A tyrosine on a loop between strands marked the site, with an aspartate, an arginine and a glutamate close by. Beside this cluster lay an alanine and a second aspartate on another loop, and a leucine and a valine on the strands. The surface belonged to a transcription elongation factor from Alphaproteobacteria, possibly a single domain of it, and the binder was a minibinder of 84 residues.

Target sequence: MASERSAAELDQDPLIVADGRQSDAAAALQRGVCRTLRAFGHSVITELPLANGRRADVVALSASGDIMIVEIKSCLTDYRTDGKWHEYLDFCDRLYFAVSADFPNEVIPERAGLILADRYGAELVREPTEERLNAARRKTMMLCFARAAALRLQHHLDPGCGLRS

Starting binder: GIRALMALAKQLVEATKGTHKTFAAKFRHLLKSFQHIEAMGDTPEAEADAEETAKTFQRVIARFARKLKRDAETGEPGDDDDAD

In silico complex, binder last:
Amino acid sequence: MASERSAAELDQDPLIVADGRQSDAAAALQRGVCRTLRAFGHSVITELPLANGRRADVVALSASGDIMIVEIKSCLTDYRTDGKWHEYLDFCDRLYFAVSADFPNEVIPERAGLILADRYGAELVREPTEERLNAARRKTMMLCFARAAALRLQHHLDPGCGLRS
Amino acid sequence: GIRALMALAKQLVEATKGTHKTFAAKFRHLLKSFQHIEAMGDTPEAEADAEETAKTFQRVIARFARKLKRDAETGEPGDDDDAD
């Protein structure tokens, strides 16, 4: 049973996205990716903490329960400094990198899919190798997604959640 | 203007869609971005976005031109080659 939380405690909750940590370039790509995924009928959430301690930039859930992770790389340095991208493979059926149109595509591993993005939308270049999650991991990810989405919605609707008025 | 950029992007999509799939995707993406910006109307934000998108478009065109030059020099035609 969850205890009552203050607004300051909710701001520290790893499921709540903190303002101002993401670069403007990465935020623009994320916006276009999310808009496009929603236009395809997927549910999306951003900055989702995973059980291994990583935080996925975008997680999409299809109507049929497919789970996709999209990692945003706004410049080559961002990609080169993330040596642990393989760790996302345990949490999705399909993994994509989203990059700007002038990003050098050849550095993106063939295992992952490739998406071009800007602040207005995104374009799929190639699908990744798919490796479907087993039932237990799928249930865990669906619960993680649903709980994060519900918490963020209630936080948005009632930022003083846990305070007696 | 932005309509001239959109016309060029359309031409580049047609020129690449059968032979250079990655460049075709880039030009199609940029065409859609110009279309969104046009729909914003005449605002400072739309003007700034159009300028930034045009710079990206020009860089992609330059990369495509270099790709074509390299292919002509080496005899190595690429269907989806986007390497610098």

All structures and changes in binding described here were predicted by computation, and none was observed in an experiment.

The starting binder met the target mainly with its second and third helices. From the second, K26, H29 and L30 covered the target's A101 and L116 region, S33 hydrogen-bonded to D118, and H36, I37 and M40 gathered around the tyrosine, Y120. From the third, D49 reached the target's R119 and Y120, while R59 and R63 held D102.

The first round combined T56I and D71E, both in the binder's third helix. T56 rested against the target's D102, and D71 had no lasting contact with the target. Predicted binding was stronger, and both edits were carried forward. I56 still lay against D102, and E71 remained out of contact. Isoleucine keeps the branched shape of threonine while replacing its hydroxyl with more hydrocarbon, which may have improved the fit, but neither edit was tested alone.

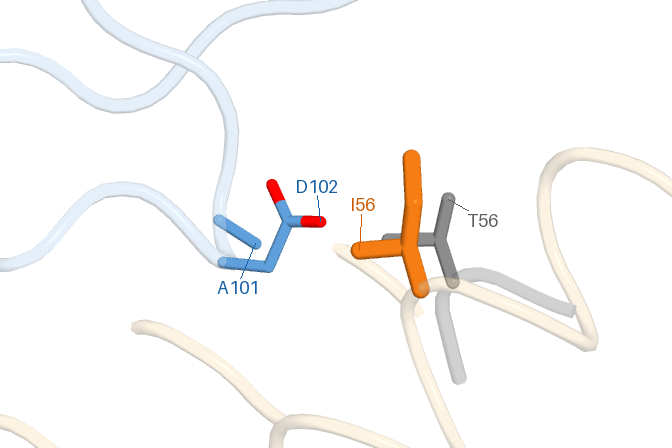
T56I beside the target's A101 and D102, with the old side chain in gray, the new one in orange and target residues in blue. Here and below, any dashes link polar atoms that lie close in one sampled model; the text counts only contacts that most of the models share.

The second round paired A25H with L30W in the second helix. A25 only grazed the target's L116, E123 and V125, while L30 sat against A101. The pair was expected to hurt badly and was dropped. No reliable bound arrangement emerged, so there were no new contacts to inspect. Both edits put rings in place of smaller side chains, and crowding was a plausible cause, though either could have been responsible.

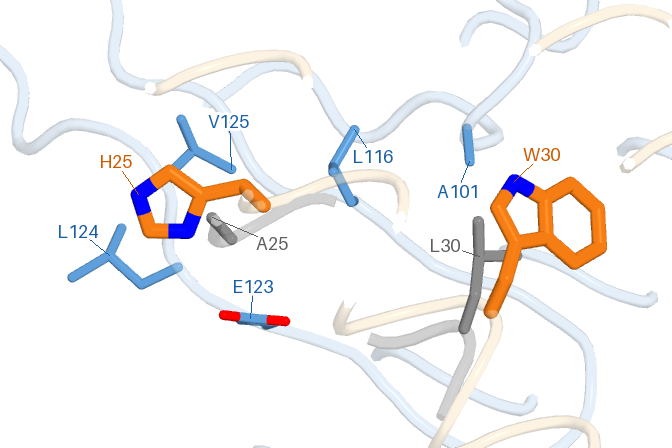
A25H and L30W with the target's A101, L116, E123, L124 and V125.

Next came S33W, at the second-helix serine that hydrogen-bonded to the target's D118. Predicted binding was weaker, and the serine stayed. The tryptophan lay against D118 and Y120 without making that bond, and the binder's I37 lost touch with Y120. The binder's H29 gained a hydrogen bond to D118 and A25 reached V125, but these evidently did not compensate. A small hydroxyl group seemed to suit the aspartate better than a bulky ring.

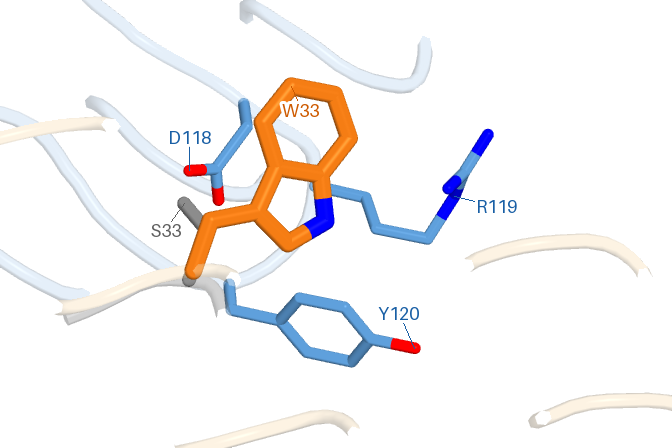
S33W near the target's D118, R119 and Y120.

V60R changed a third-helix valine that was in contact with the target's A101 and D102. This edit was expected to hurt severely, and it was discarded. The complex could no longer be modelled with confidence. Although arginine can pair with aspartate, the likely difficulty was fitting a long, charged side chain into a space that had held a compact, nonpolar one.

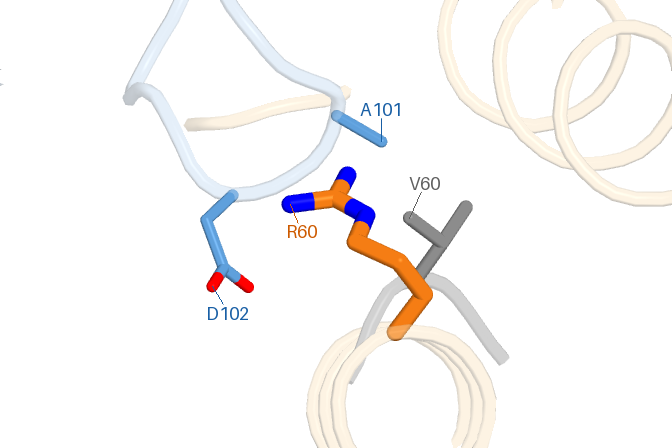
V60R beside the target's A101 and D102.

The fifth round tried I37L, at one of the second-helix residues leaning on the target's Y120. Binding was predicted to weaken, so isoleucine was retained. Leucine still touched Y120, but a salt bridge between the binder's E52 and the target's R119 disappeared. Moving the branch point of the side chain may have shifted the local packing, though the contacts gave no clear explanation.

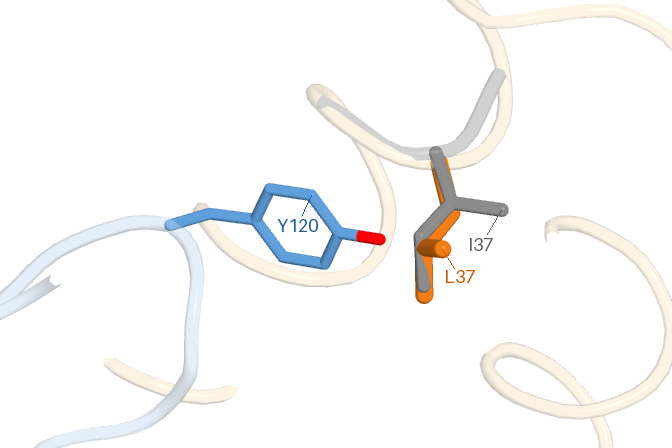
I37L next to the target's Y120.

E52R and D84E followed together. E52, in the third helix, formed the salt bridge with the target's R119, and D84, at the tip of the binder's tail, brushed E106. Predicted binding was essentially unchanged, and neither edit was kept. R52 found no steady partner, while E84 stayed as marginal as D84 had been. The bridge to R119 thus appeared dispensable, which also made its loss a doubtful explanation for the previous round.

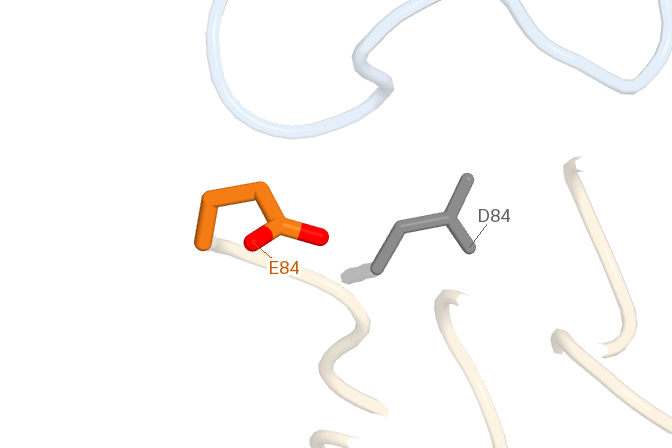
D84E, with the old binder superimposed on the new model and no target residue near enough to be drawn.

The seventh round made the edit D49Y in the third helix. D49 formed a salt bridge with the target's R119 and both touched and hydrogen-bonded to Y120. The edit was expected to help, and it joined the best design so far. Y49 gave up R119, lay against D118 and Y120, and hydrogen-bonded to D118. Elsewhere in the binder, E45 gained a hydrogen bond to Y120 and A25 settled against V125, while R28 and H29 lost contacts with E123 and I37 left Y120. Tyrosine probably suited the spot because it offered a broad ring to the target's own tyrosine and a hydrogen-bond donor to the aspartate.

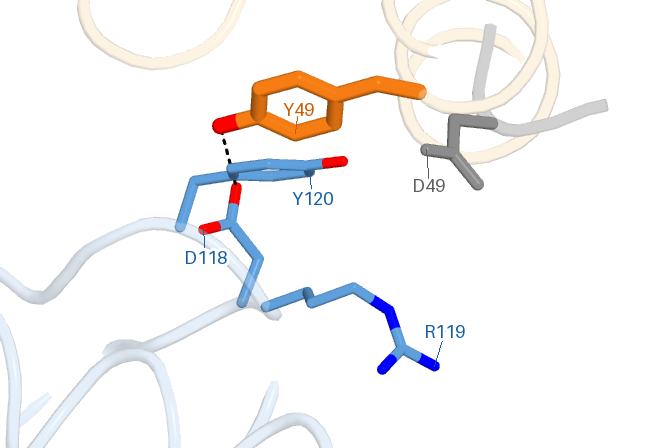
D49Y among the target's D118, R119 and Y120.

Y49I then replaced that tyrosine, with its contacts to the target's D118 and Y120, by a branched aliphatic residue. Predicted binding was much weaker, and Y49 remained. Isoleucine touched Y120 but did not reach D118, and the binder's M40 lost its contact with Y120 and E45 its hydrogen bond. Farther away, R63 traded a contact with D102 for one with P104. Hydrophobicity alone was apparently no substitute for the length, ring and hydroxyl of tyrosine.

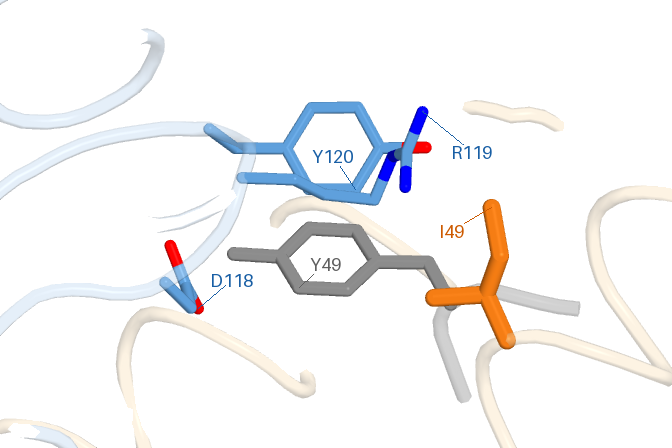
Y49I with the target's D118, R119 and Y120.

The ninth round joined Y49L to D82I. Y49 spanned the target's D118 and Y120, while D82, in the tail, touched N105 and hydrogen-bonded to its backbone, close to the like charge of E106. Together the edits were expected to hurt greatly, and both were set aside. The prediction gave no dependable placement of the binder. Leucine lacked the same features as isoleucine, which could account for the loss, but the tail edit might also have contributed.

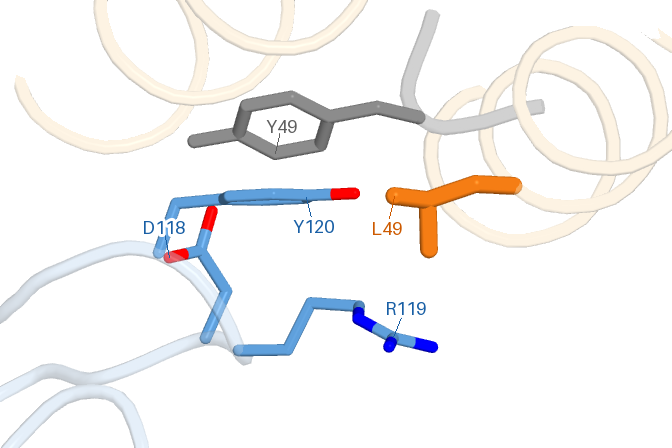
Y49L with the target's D118, R119 and Y120.

A25L enlarged the second-helix alanine that by now rested on the target's V125. Predicted binding was weaker, and the alanine was kept. Despite its greater size, leucine made only glancing contact with L116 and V125. The helix probably passed too close to the target's strands here for a larger side chain to settle well.

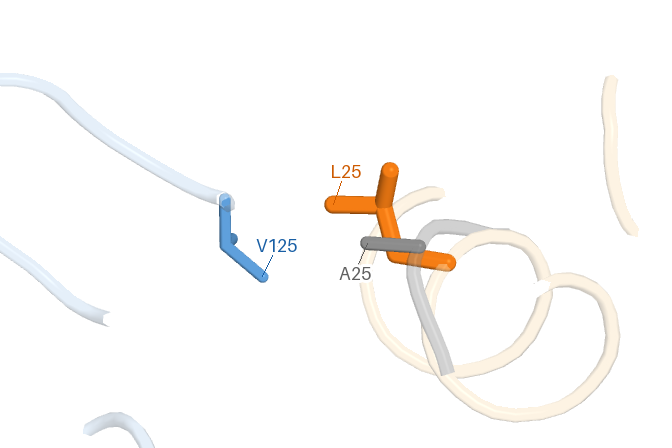
A25L opposite the target's V125.

In the eleventh round, T22V was combined with E45K. T22, in the second helix, touched the target's N105, and E45, in the third, lay against Y120 and hydrogen-bonded to it. The combination was expected to hurt and was not adopted. Both new side chains barely reached the old partners, and R63 lost a contact with D102, although K26 gained a hydrogen bond to N105. The loss of threonine's hydroxyl or the charge reversal at position 45 could have mattered, and the round did not separate them.

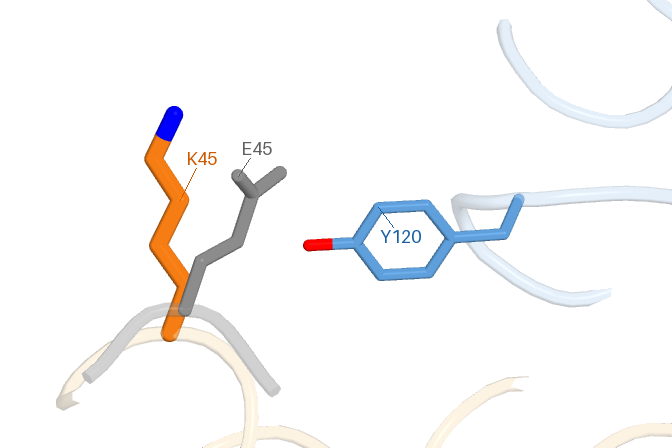
E45K near the target's Y120.

H36R altered a second-helix histidine whose contact was with the target's Y120. Predicted binding was stronger, and the arginine became part of the best design so far. R36 kept the contact with Y120, extended to G121, and formed salt bridges with D118 and E123. The binder's H29 also gained a hydrogen bond to the backbone of L116. The likely advantage was a side chain long enough to run past the tyrosine and place a positive charge between the acidic residues.

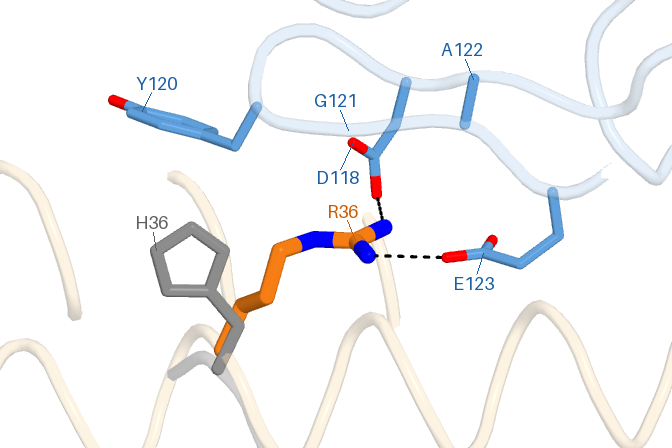
H36R with the target's D118, Y120, G121, A122 and E123.

The thirteenth round brought Y49D together with R59K, both in the third helix. Y49 was engaged with the target's D118 and Y120, and R59 formed a salt bridge with D102. Predicted binding became far weaker, and both edits were rejected. D49 recovered its original contacts with R119 and Y120, and K59 preserved the bridge to D102. The binder's K32 gained a salt bridge with E123, but H29 lost its hydrogen bonds to L116 and E123, and T22 left N105. Given the earlier results at position 49, removing the tyrosine was the likelier cause, though this round alone could not show it.

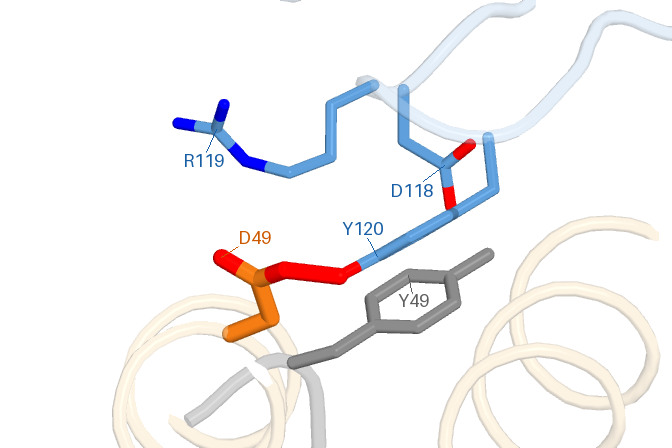
Y49D beside the target's D118, R119 and Y120.

R36G removed the side chain that bridged the target's D118 and E123 and lay along Y120 and G121. It was expected to hurt a great deal, so R36 stayed. Glycine scarcely touched Y120, the salt bridges vanished, and the hydrogen bonds from H29 to L116 and E123 and from E45 to Y120 went too. The arginine seemed to support its neighbors' contacts as well as its own, and glycine may also have loosened the helix.

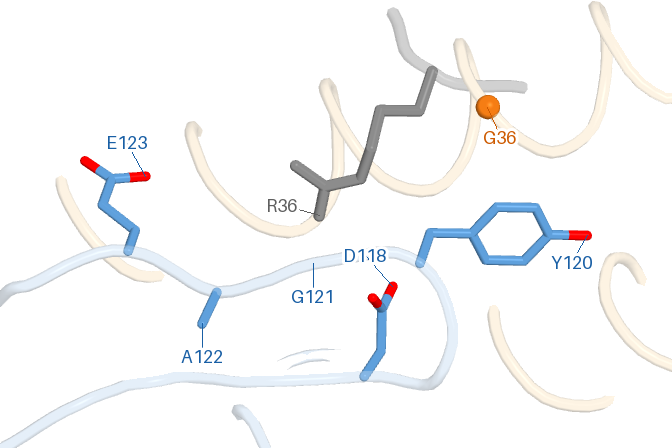
R36G with the target's D118, Y120, G121, A122 and E123.

E45D and A83Y made up the fifteenth round. The binder's E45 touched and hydrogen-bonded to the target's Y120, and A83, in the tail, rested against E106. Predicted binding hardly moved, and the best design so far stood. D45 only skimmed Y120, and Y83 only skimmed E106. Unless the edits offset each other, neither original contact contributed much, so the lost hydrogen bond at position 45 was probably not the whole story in the eleventh round.

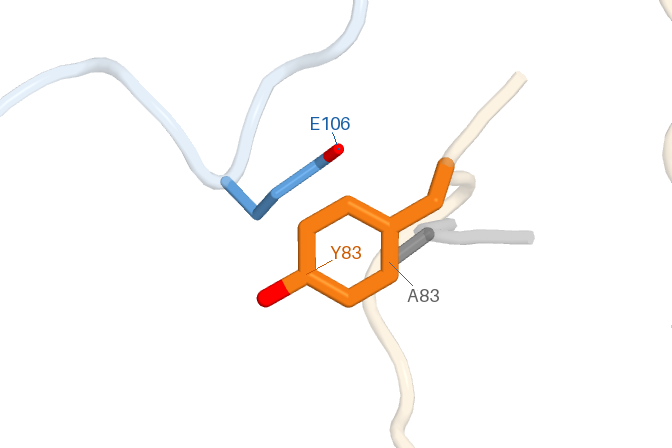
A83Y near the target's E106.

R59K was then tried alone, at the arginine paired with the target's D102. It was expected neither to help nor to hurt, and it was not carried forward. Lysine maintained the salt bridge, suggesting that either positive side chain would serve. This also pointed to Y49D as the source of the large loss in the thirteenth round.

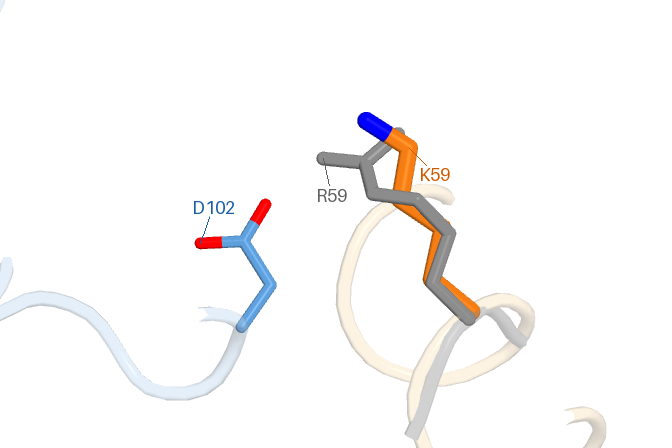
R59K facing the target's D102.

A25S added a hydroxyl to the alanine that sat against the target's V125. Predicted binding stayed about the same, and A25 was left in place. Serine kept the contact with V125, while in the tail A83 lost touch with E106. Set beside the leucine result, this suggested that small size mattered more here than polarity.

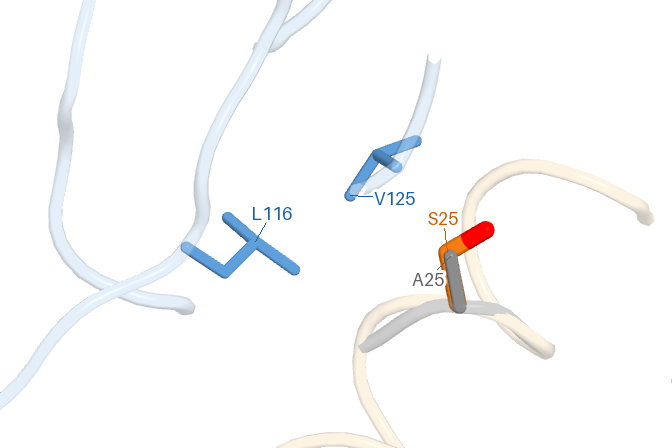
A25S beside the target's L116 and V125.

The best design overall was the one reached in the twelfth round, carrying D49Y, H36R, T56I and D71E. Its predicted binding was much stronger than that of the starting binder, and its interface was modelled with confidence.

Final binder: GIRALMALAKQLVEATKGTHKTFAAKFRHLLKSFQRIEAMGDTPEAEAYAEETAKIFQRVIARFARKLKREAETGEPGDDDDAD

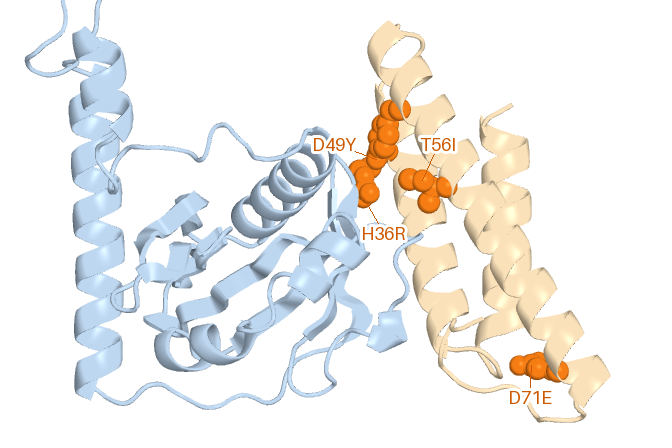
The final complex, with the target in pale blue, the binder in pale orange and side chains that differ from the start as orange spheres.

The predictions favored, above all, a binder that engaged the target's Y120 together with the acidic residues near it. At binder position 49 that meant tyrosine, with a ring against Y120 and a hydrogen bond to D118, in preference to aspartate or an aliphatic side chain. At position 36 it meant arginine, reaching both D118 and E123. Serine was preferred to tryptophan at 33, and isoleucine to leucine at 37. Pairing with the target's R119 appeared unnecessary.

Around the target's A101 and D102, the favored design offered nonpolar L30, I56 and V60, with backbone hydrogen bonds from K26 and R63 and a positive charge at 59, where arginine or lysine served. Opposite V125, position 25 called for something as small as alanine or serine. The changes to avoid were added bulk at 25 or 33, arginine at 60, and any loss of the tyrosine at 49 or the arginine at 36.